# Side-chain swaps in a minibinder against adenosine 5'-phosphosulfate reductase

A lone proline marked the binding site on adenosine 5'-phosphosulfate reductase from Rhodococcus opacus. Around it lay a largely nonpolar loop and helices bearing several acidic side chains. The starting design was a 64-residue minibinder with two helices.

Target sequence: MSVDLSSATEGDLRELAARGAASLEGASARELLQWTEETFGSGASEGTGYRNSFIVASNMQDGVLVHLAAQVHPGVDVLFLDTGYHFAETIGTRDAVEQVYGVNVINARAEASVAEQDAAEGKDLFAREPNRCCALRKVAPLKKTLAGYKAWVTGIRRVEAPTRANAPLISFDDAFGLVKINPIAAWSDEDMQSYIDEHSILVNPLVDEGYPSIGCAPCTSKPAPGSDPRSGRWAGQAKTECGLHAS

Starting binder: QKLLEEIRKIVKKFARLFRRLARKFRRSGGDDEEGREKFRRTFRFLAKFFARQIRRLLRRRRRR

Computed backbone of the complex, before any changes:
């Protein structure tokens, strides 16, 4: 049964997340996405935002999460952080996922172009101050886009990093003020590969070329074989997360 | 394992996707520069994706 979200407060969303988490403990990705569709899927969009709907975030490393979400909500909104620094392969994956899975990609972009940012902040902010670069090009546009939604769905898996080991299936995201659903949080690498193989999921070609974790081109390198998959992200720096999933 | 049968399955899947994309392009994707670029990137992606699927099958066979 749908909940009327048009006047929901932050407290209402917190309670909704708590009830969802309790009732869906141990639930499958399909069950979590079905709950998401039942709870948030009847919202309407107004201008630059949606007041009672959800959006699926994808970094376009693969199409698994988007494929799963499209099964419960054909034409689902997909948030892509278009930083201006992506590999061409990532942009190609974004376009292919949109066209093949029939989803609606919403490109969240920083207000400033890369050229404008370089002029204002000095060249290559990503190298000098990677946290500030991520704040400007990822966190701010994400926050702006998410303000139009009541929930967001992410592809976080607990096995991806120590910082993700305790990621809940459903929670209230304090950093952005909405419900967060992580339907594949419990998936192993084997679960991911099985789904990719079974459904012939579109995958960013850089994954087959030795990039197990893909972000912005200047902050992404090949890790040593057998090492931590995210060790190629901000290699040689203390940074391990972008700040999108701090809570 | 019957390599030819597996290759035929991949080719058939690619052909279906390609035909579906071509129909989408004719309906709307050819009307402006951004639409044409999006479909061009999609076609290029799918061609490379198909080639990778074939190469993976051939690599698995050679490891035998």
């Amino acid at each position: 049964m749908s909940v009327d979200l048009s006047s929901a407060t932050e407290g209402d969303l917190r309670e909704l997340a708590a009830r969802g988490a309790a009732s869906l403990e141990g639930a499958s990705a399909r069950e979590l996405l079905q709950w998401t569709e039942e709870t948030f899927g009847s919202g309407a969009s107004e201008g630059t935002g949606y007041r009672n709907s959800f959006i699926v975030a994808s970094n376009m490393q693969d199409g698994v999460l988007v494929h799963l979400a499209a099964q419960v909500h054909p034409g689902v909104d997909v948030l892509f952080l278009d930083t201006g620094y992506h590999f061409a392969e990532t942009i190609g994956t974004r376009d292919a996922v949109e066209q093949v899975y029939g989803v609606n990609v919403i490109n969240a972009r920083a207000e400033a172009s890369v050229a404008e940012q370089d002029a204002a902040e000095g060249k290559d902010l990503f190298a000098r101050e990677p946290n500030r670069c991520c704040a400007l090009r990822k966190v701010a546009p994400l926050k702006k886009t998410l303000a139009g939604y009541k929930a967001w769905v992410t592809g976080i898996r607990r096995v991806e990093a120590p910082t993700r080991a305790n990621a809940p299936l459903i929670s209230f995201d304090d950093a952005f003020g909405l419900v967060k659903i992580n339907p594949i949080a419990a998936w192993s690498d084997e679960d991911m590969q099985s789904y990719i193989d079974e459904h012939s999921i579109l995958v960013n070609p850089l994954v087959d070329e030795g990039y197990p974790s893909i972000g912005c081109a200047p902050c992404t390198s090949k890790p040593a074989p057998g090492s931590d998959p995210r060790s190629g992200r901000w290699a040689g720096q203390a940074k391990t997360e972008c700040g999108l999933h701090a809570s | 394992q019957k390599l030819l049968e597996e290759i035929r399955k991949i080719v058939k899947k690619f052909a279906r996707l390609f035909r579906r994309l071509a129909r989408k392009f004719r309906r709307s994707g050819g009307d402006d520069e951004e639409g044409r670029e999006k479909f061009r990137r999609t076609f290029r992606f799918l061609a490379k994706f198909f080639a990778r699927q074939i190469r993976r099958l051939l690599r698995r066979r050679r490891r035998r």

All structures, and all verdicts on whether a swap helped, hurt or preserved binding, were computed rather than measured. Each variant was built from and compared with the parent sequence, meaning the best design up to that point. Swaps always refer to binder residues.

In the starting model, binder helix 2 ran across the site, with F45 reaching target P205 and with R41 and R52 forming salt bridges to target D95 and D208. Helix 1 met target Q99, V100 and S200.

## The middle of helix 2

Applied together, Q1N, F45I and Q53H were predicted to be strongly detrimental to binding. The smaller I45 kept the phenylalanine's contacts with target G92, T93, A96 and P205 but no longer reached L202. H53 only grazed target S200, and position 1 made no lasting contact with either side chain. Binder T42 also lost its hydrogen bond to the target D95 backbone. The variant was discarded.

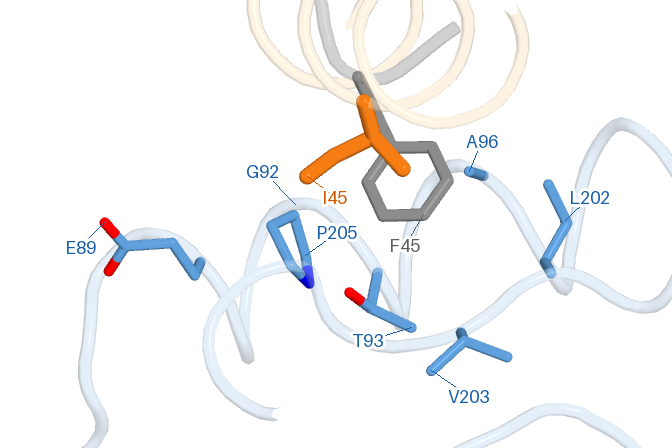
F45I near target G92, A96, L202 and P205, with the old side chain gray, the new one orange and target residues blue. Each close-up shows one of several predicted models, with close polar atoms joined by dashes; some don't hold up in repeat predictions, and the text doesn't count them.

Carrying Q53H alone, the binder was predicted to bind worse than the parent sequence. The glutamine had no steady partner, and the histidine merely brushed target S200. Binder R41 also stopped packing against target D95. The swap was not kept, and its milder loss suggested that the other two swaps had added to the previous decline.

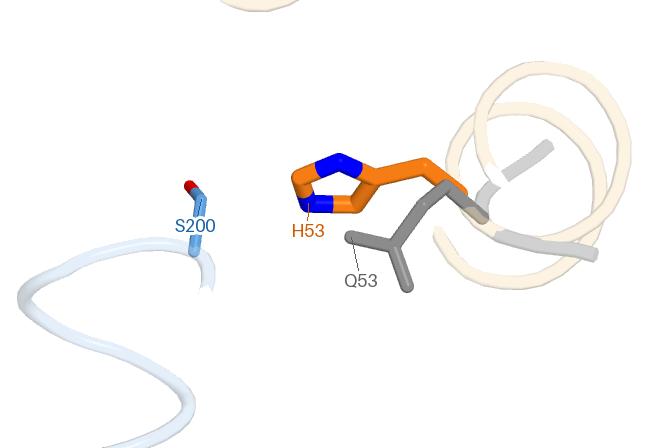
Q53H beside target S200.

After T42V, F45I and F49N, predicted binding improved. V42 gave up the threonine's hydrogen bond and its contact with target Q99, resting instead on D95 and A96. I45 again covered target G92, T93, A96 and P205. Where F49 had lain on target I201 and L202, N49 kept L202 and hydrogen-bonded to the V203 backbone.

Shrinking two aromatic side chains may have let the helix seat differently, since binder R41, K48 and R52 newly reached target G92, P205 and V203, respectively. No swap was isolated, and all three entered the parent sequence.

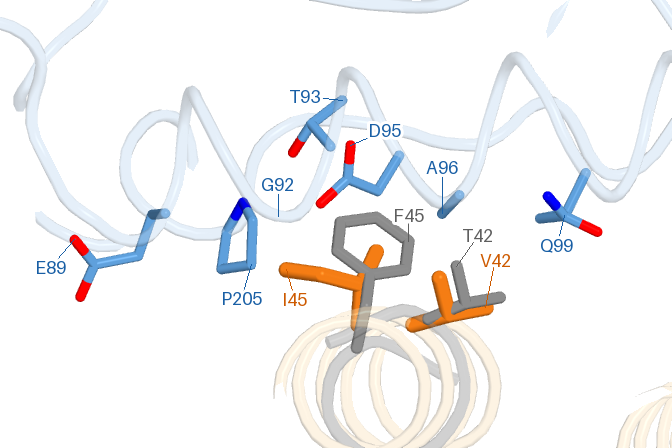
F45I and T42V near target G92, D95, A96 and P205.

Computationally, the binder carrying Q53H compared favorably with this new parent sequence. Here Q53 already touched target S200. The histidine kept that contact, added I196 and hydrogen-bonded to the I201 backbone, while binder R20 gained a hydrogen bond to the target Q99 backbone. The same swap had hurt earlier, so its value apparently depended on how neighboring side chains positioned the ring. It was carried forward.

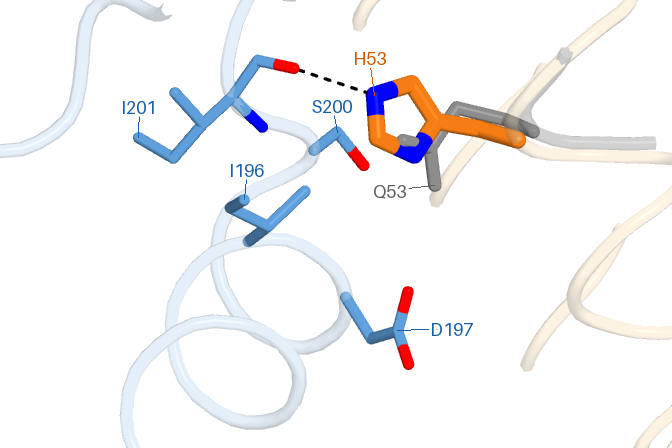
Q53H among target I196, S200 and I201.

## Contacts with the two target helices and the loop

The combination of K13I, F14I and I45T was predicted to be highly detrimental and was dropped. The model could not place this variant reliably, so only the old contacts were informative. K13 had hydrogen-bonded to the target H199 backbone, which an isoleucine side chain cannot do, and F14 had skimmed S200. Threonine at 45 put a smaller, more polar group at the patch around target A96 and P205. Any of these could have contributed.

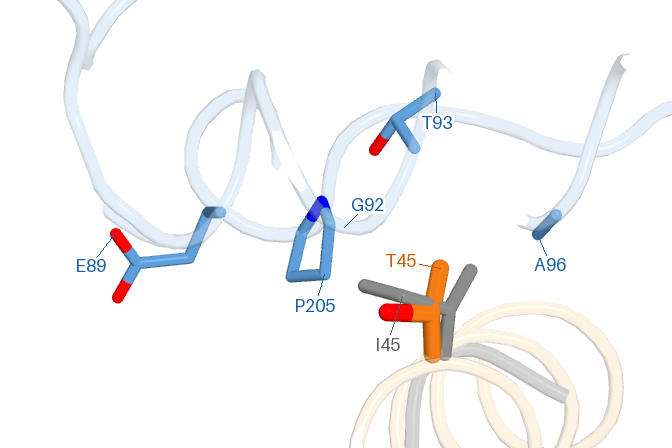
I45T, laid onto the earlier design's pose, near target G92, T93, A96 and P205.

With V42H, the binder was expected to bind far worse than the parent sequence, and no dependable complex emerged. Valine had sat against target D95 and A96, and a bulky, polar ring probably fitted poorly so near the target helix. V42 was retained.

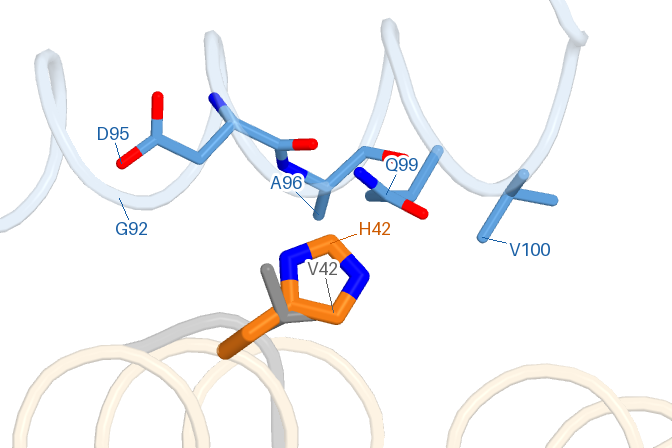
V42H, laid onto the earlier design's pose, near target D95, A96 and Q99.

Following F14Y, R20V and N49L, predicted binding fell sharply, and the binder's position was again uncertain. R20 had hydrogen-bonded to the backbone of target Q99 and V100, and N49 to that of V203. Neither aliphatic replacement could supply those bonds, a plausible cause of the loss, although the added hydroxyl at position 14 could not be excluded. None was kept.

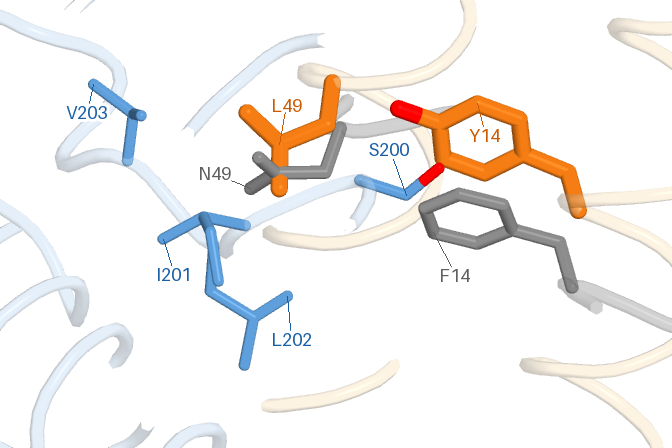
N49L and F14Y near target S200, I201, L202 and V203.

In the calculations, the binder carrying F14L, R41K and H53F compared very unfavorably with the parent sequence. K41 lost the arginine's salt bridge to target D95 and its packing on G92, so preserving the charge did not preserve the contacts. F53 retained target S200 but lost I196 and the hydrogen bond to I201. L14 made no stable contact, and binder K13 and R20 each lost a hydrogen bond. The variant was set aside.

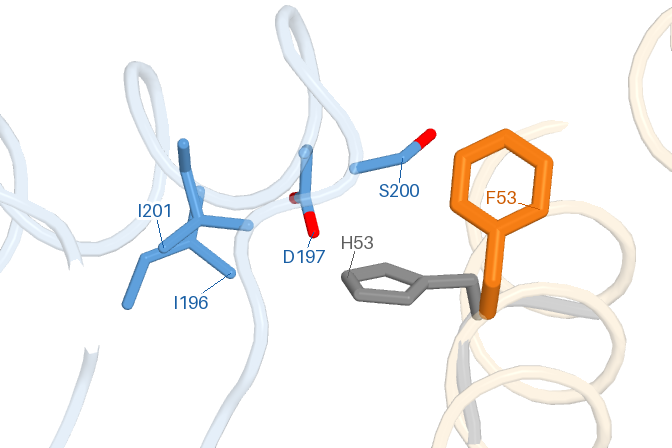
H53F near target I196, S200 and I201.

## The edges of the interface

Applied as a set, F14N, K38E and K48Q were predicted to be detrimental. K38 had packed against target D95 and formed a salt bridge with E98. E38 placed a negative charge near both, making repulsion a likely contributor. N14 lost the faint contact with target S200, while Q48 still lay on P205. The parent sequence stayed unchanged.

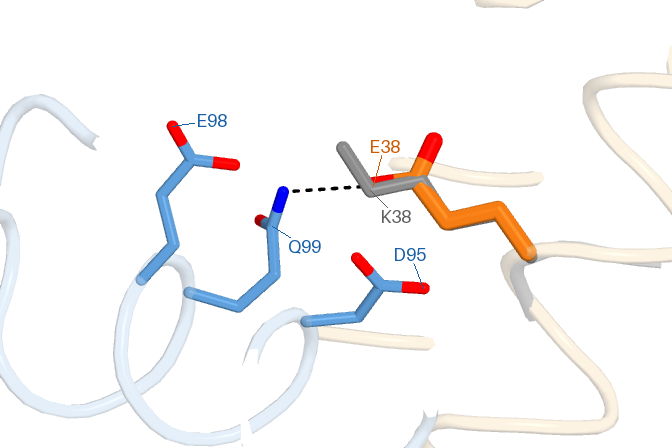
K38E near target D95, E98 and Q99.

Carrying V42E, R55Y and R60H, the binder was predicted to bind much worse, with no trustworthy placement on the target. R55 and R60 had formed salt bridges with target D208 and D197, and their replacements were largely uncharged. E42 also introduced an acid where valine had touched target D95. Each swap plausibly weakened the charge match, and none was carried forward.

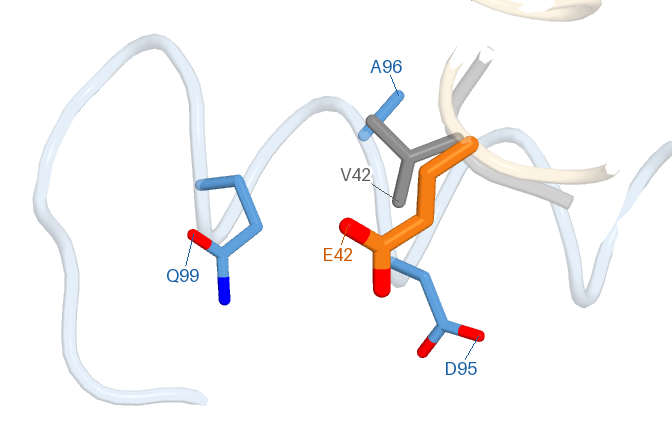
V42E, laid onto the earlier design's pose, near target D95, A96 and Q99.

After F18M, K24V and H53N, modelled binding was reduced. V24 lost the lysine's hydrogen bond to target Q99 and hardly reached that residue. N53 gave up the histidine's contacts with target I196 and I201 and only skimmed S200. Position 18 had no steady partner before or after. The losses at 24 and 53 may have acted together, and the variant was dropped.

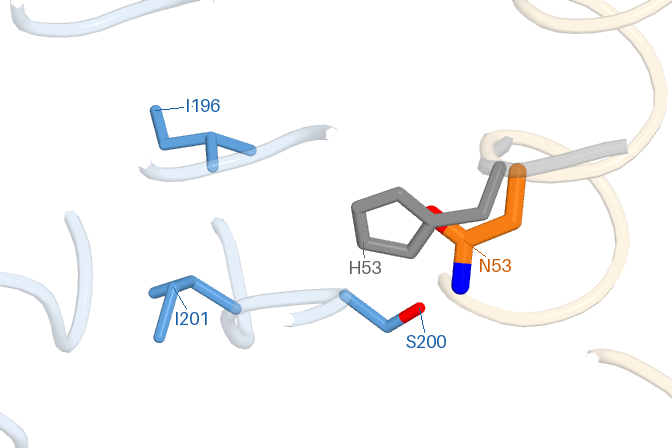
H53N near target I196, S200 and I201.

## Positions facing target Q99 and P205

Computationally, the binder carrying V42I bound comparably to the parent sequence. Isoleucine rested on target D95 and A96 as valine had, and binder K24 gained packing against target Q99. The position apparently had room for one more aliphatic carbon, but the swap was not adopted here.

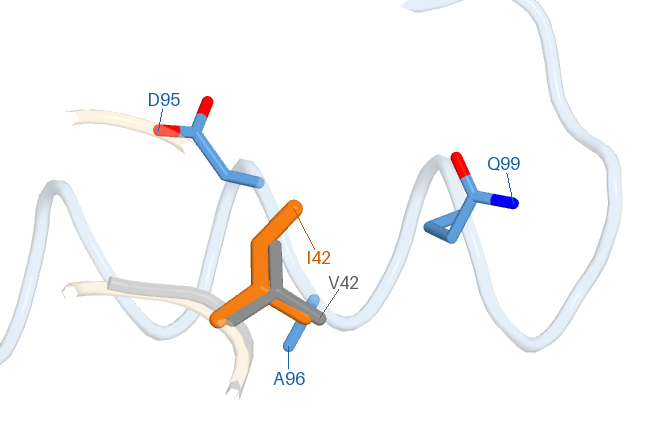
V42I against target D95, A96 and Q99.

Together, V42I, H53S and R59E were predicted to be neutral. I42 now also reached target Q99, whereas S53 lost the histidine's hydrogen bond and barely met S200. Position 59 stayed clear of the target, and binder F14 settled against target S200. Gains may have offset losses, but the histidine was evidently not indispensable in this combination. The parent sequence stood.

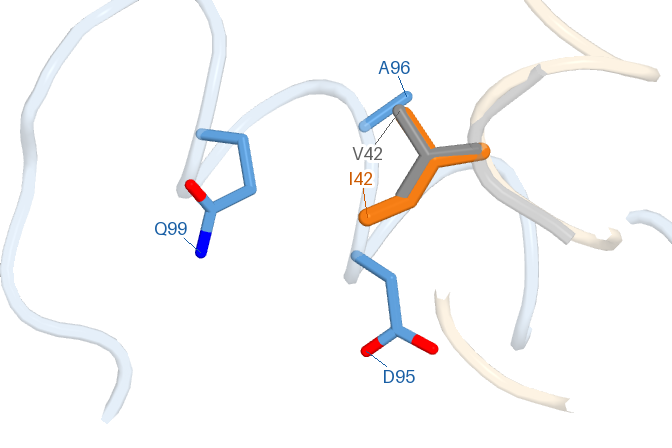
V42I near target D95, A96 and Q99.

With K48A, the binder was expected to bind like the parent sequence, which was retained. Alanine still touched target P205, as lysine and glutamine had. This suggested that the contact needed only the base of the side chain.

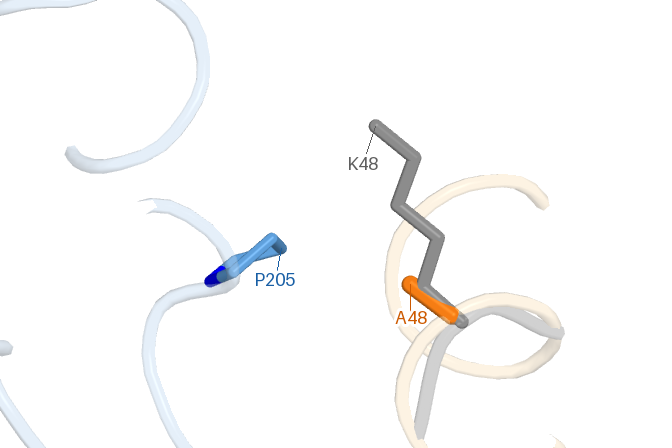
K48A beside target P205.

Following L21N, V42I and K48A, predicted binding improved. L21 had no steady contact in the parent sequence, whereas N21 hydrogen-bonded to target Q99, pairing one amide with another. I42 covered target D95, A96 and Q99, and A48 stayed on P205. Binder K24 traded its hydrogen bond to Q99 for packing, and K38 lost its salt bridge to target E98. Because V42I and K48A had each been neutral alone, L21N was a likely contributor, though a joint effect remained possible. All three were carried forward.

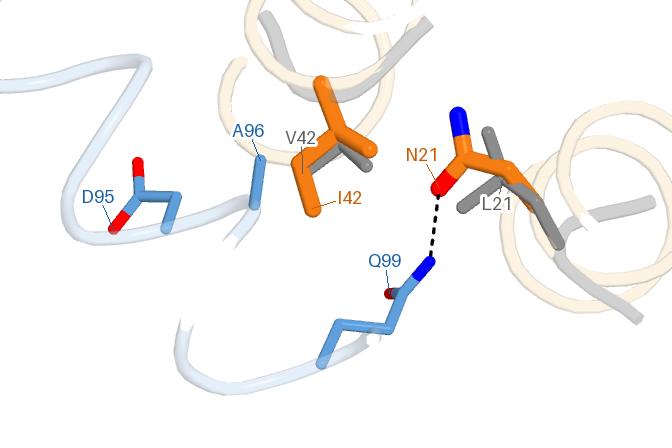
V42I and L21N near target D95, A96 and Q99.

## The binder's ends

In the calculations, the binder carrying E6R, R63Q and R64Q performed comparably to the parent sequence. None of these positions, near the two ends of the chain, held a steady target contact before or after, which probably explained why their charges mattered little. The swaps were not kept.

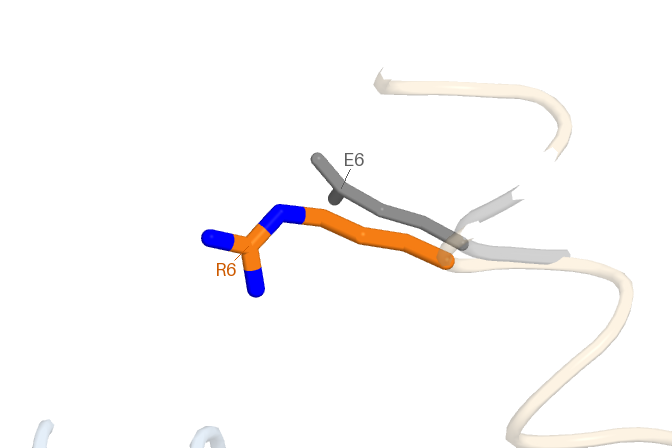
E6R, with no target residue close enough to be drawn.

## The interface as a whole

The best design differed from the start by L21N, T42I, F45I, K48A, F49N and Q53H. It was predicted to bind far better than the starting binder, with a confidently modelled interface.

Final binder: QKLLEEIRKIVKKFARLFRRNARKFRRSGGDDEEGREKFRRIFRILAANFARHIRRLLRRRRRR

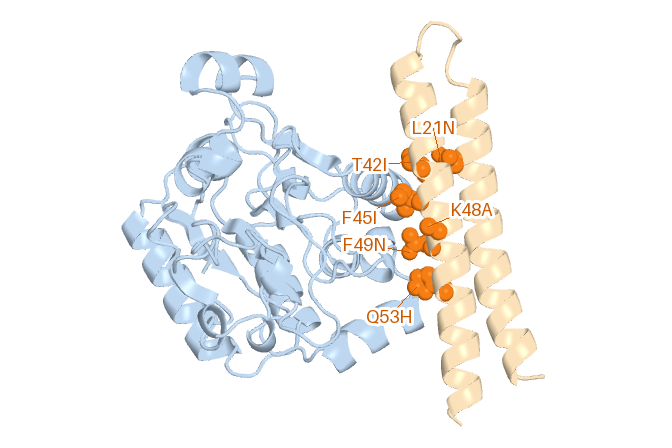
The final complex, with the target pale blue, the binder pale orange and side chains that differ from the start as orange spheres.

The predictions favored a compact aliphatic center: valine or isoleucine at binder position 42 against target D95 and A96, and isoleucine at 45 across G92, T93, A96 and P205. Alanine sufficed at 48. Around this center they favored hydrogen-bonding side chains, with N49 and H53 addressing the target loop backbone at V203 and I201, K13 the H199 backbone, and R20 and N21 target Q99. The benefits of I45 and H53 appeared only alongside other swaps.

At the rim, the preferred designs matched target acids with arginines: R41 with D95, R52 and R55 with D208, and R56 and R60 with D197. The predictions argued most directly against histidine at 42. With less certainty, because the swaps came in groups, they disfavored acids at 38 or 42, threonine at 45, loss of the rim arginines, and nonpolar replacements for the backbone-binding side chains.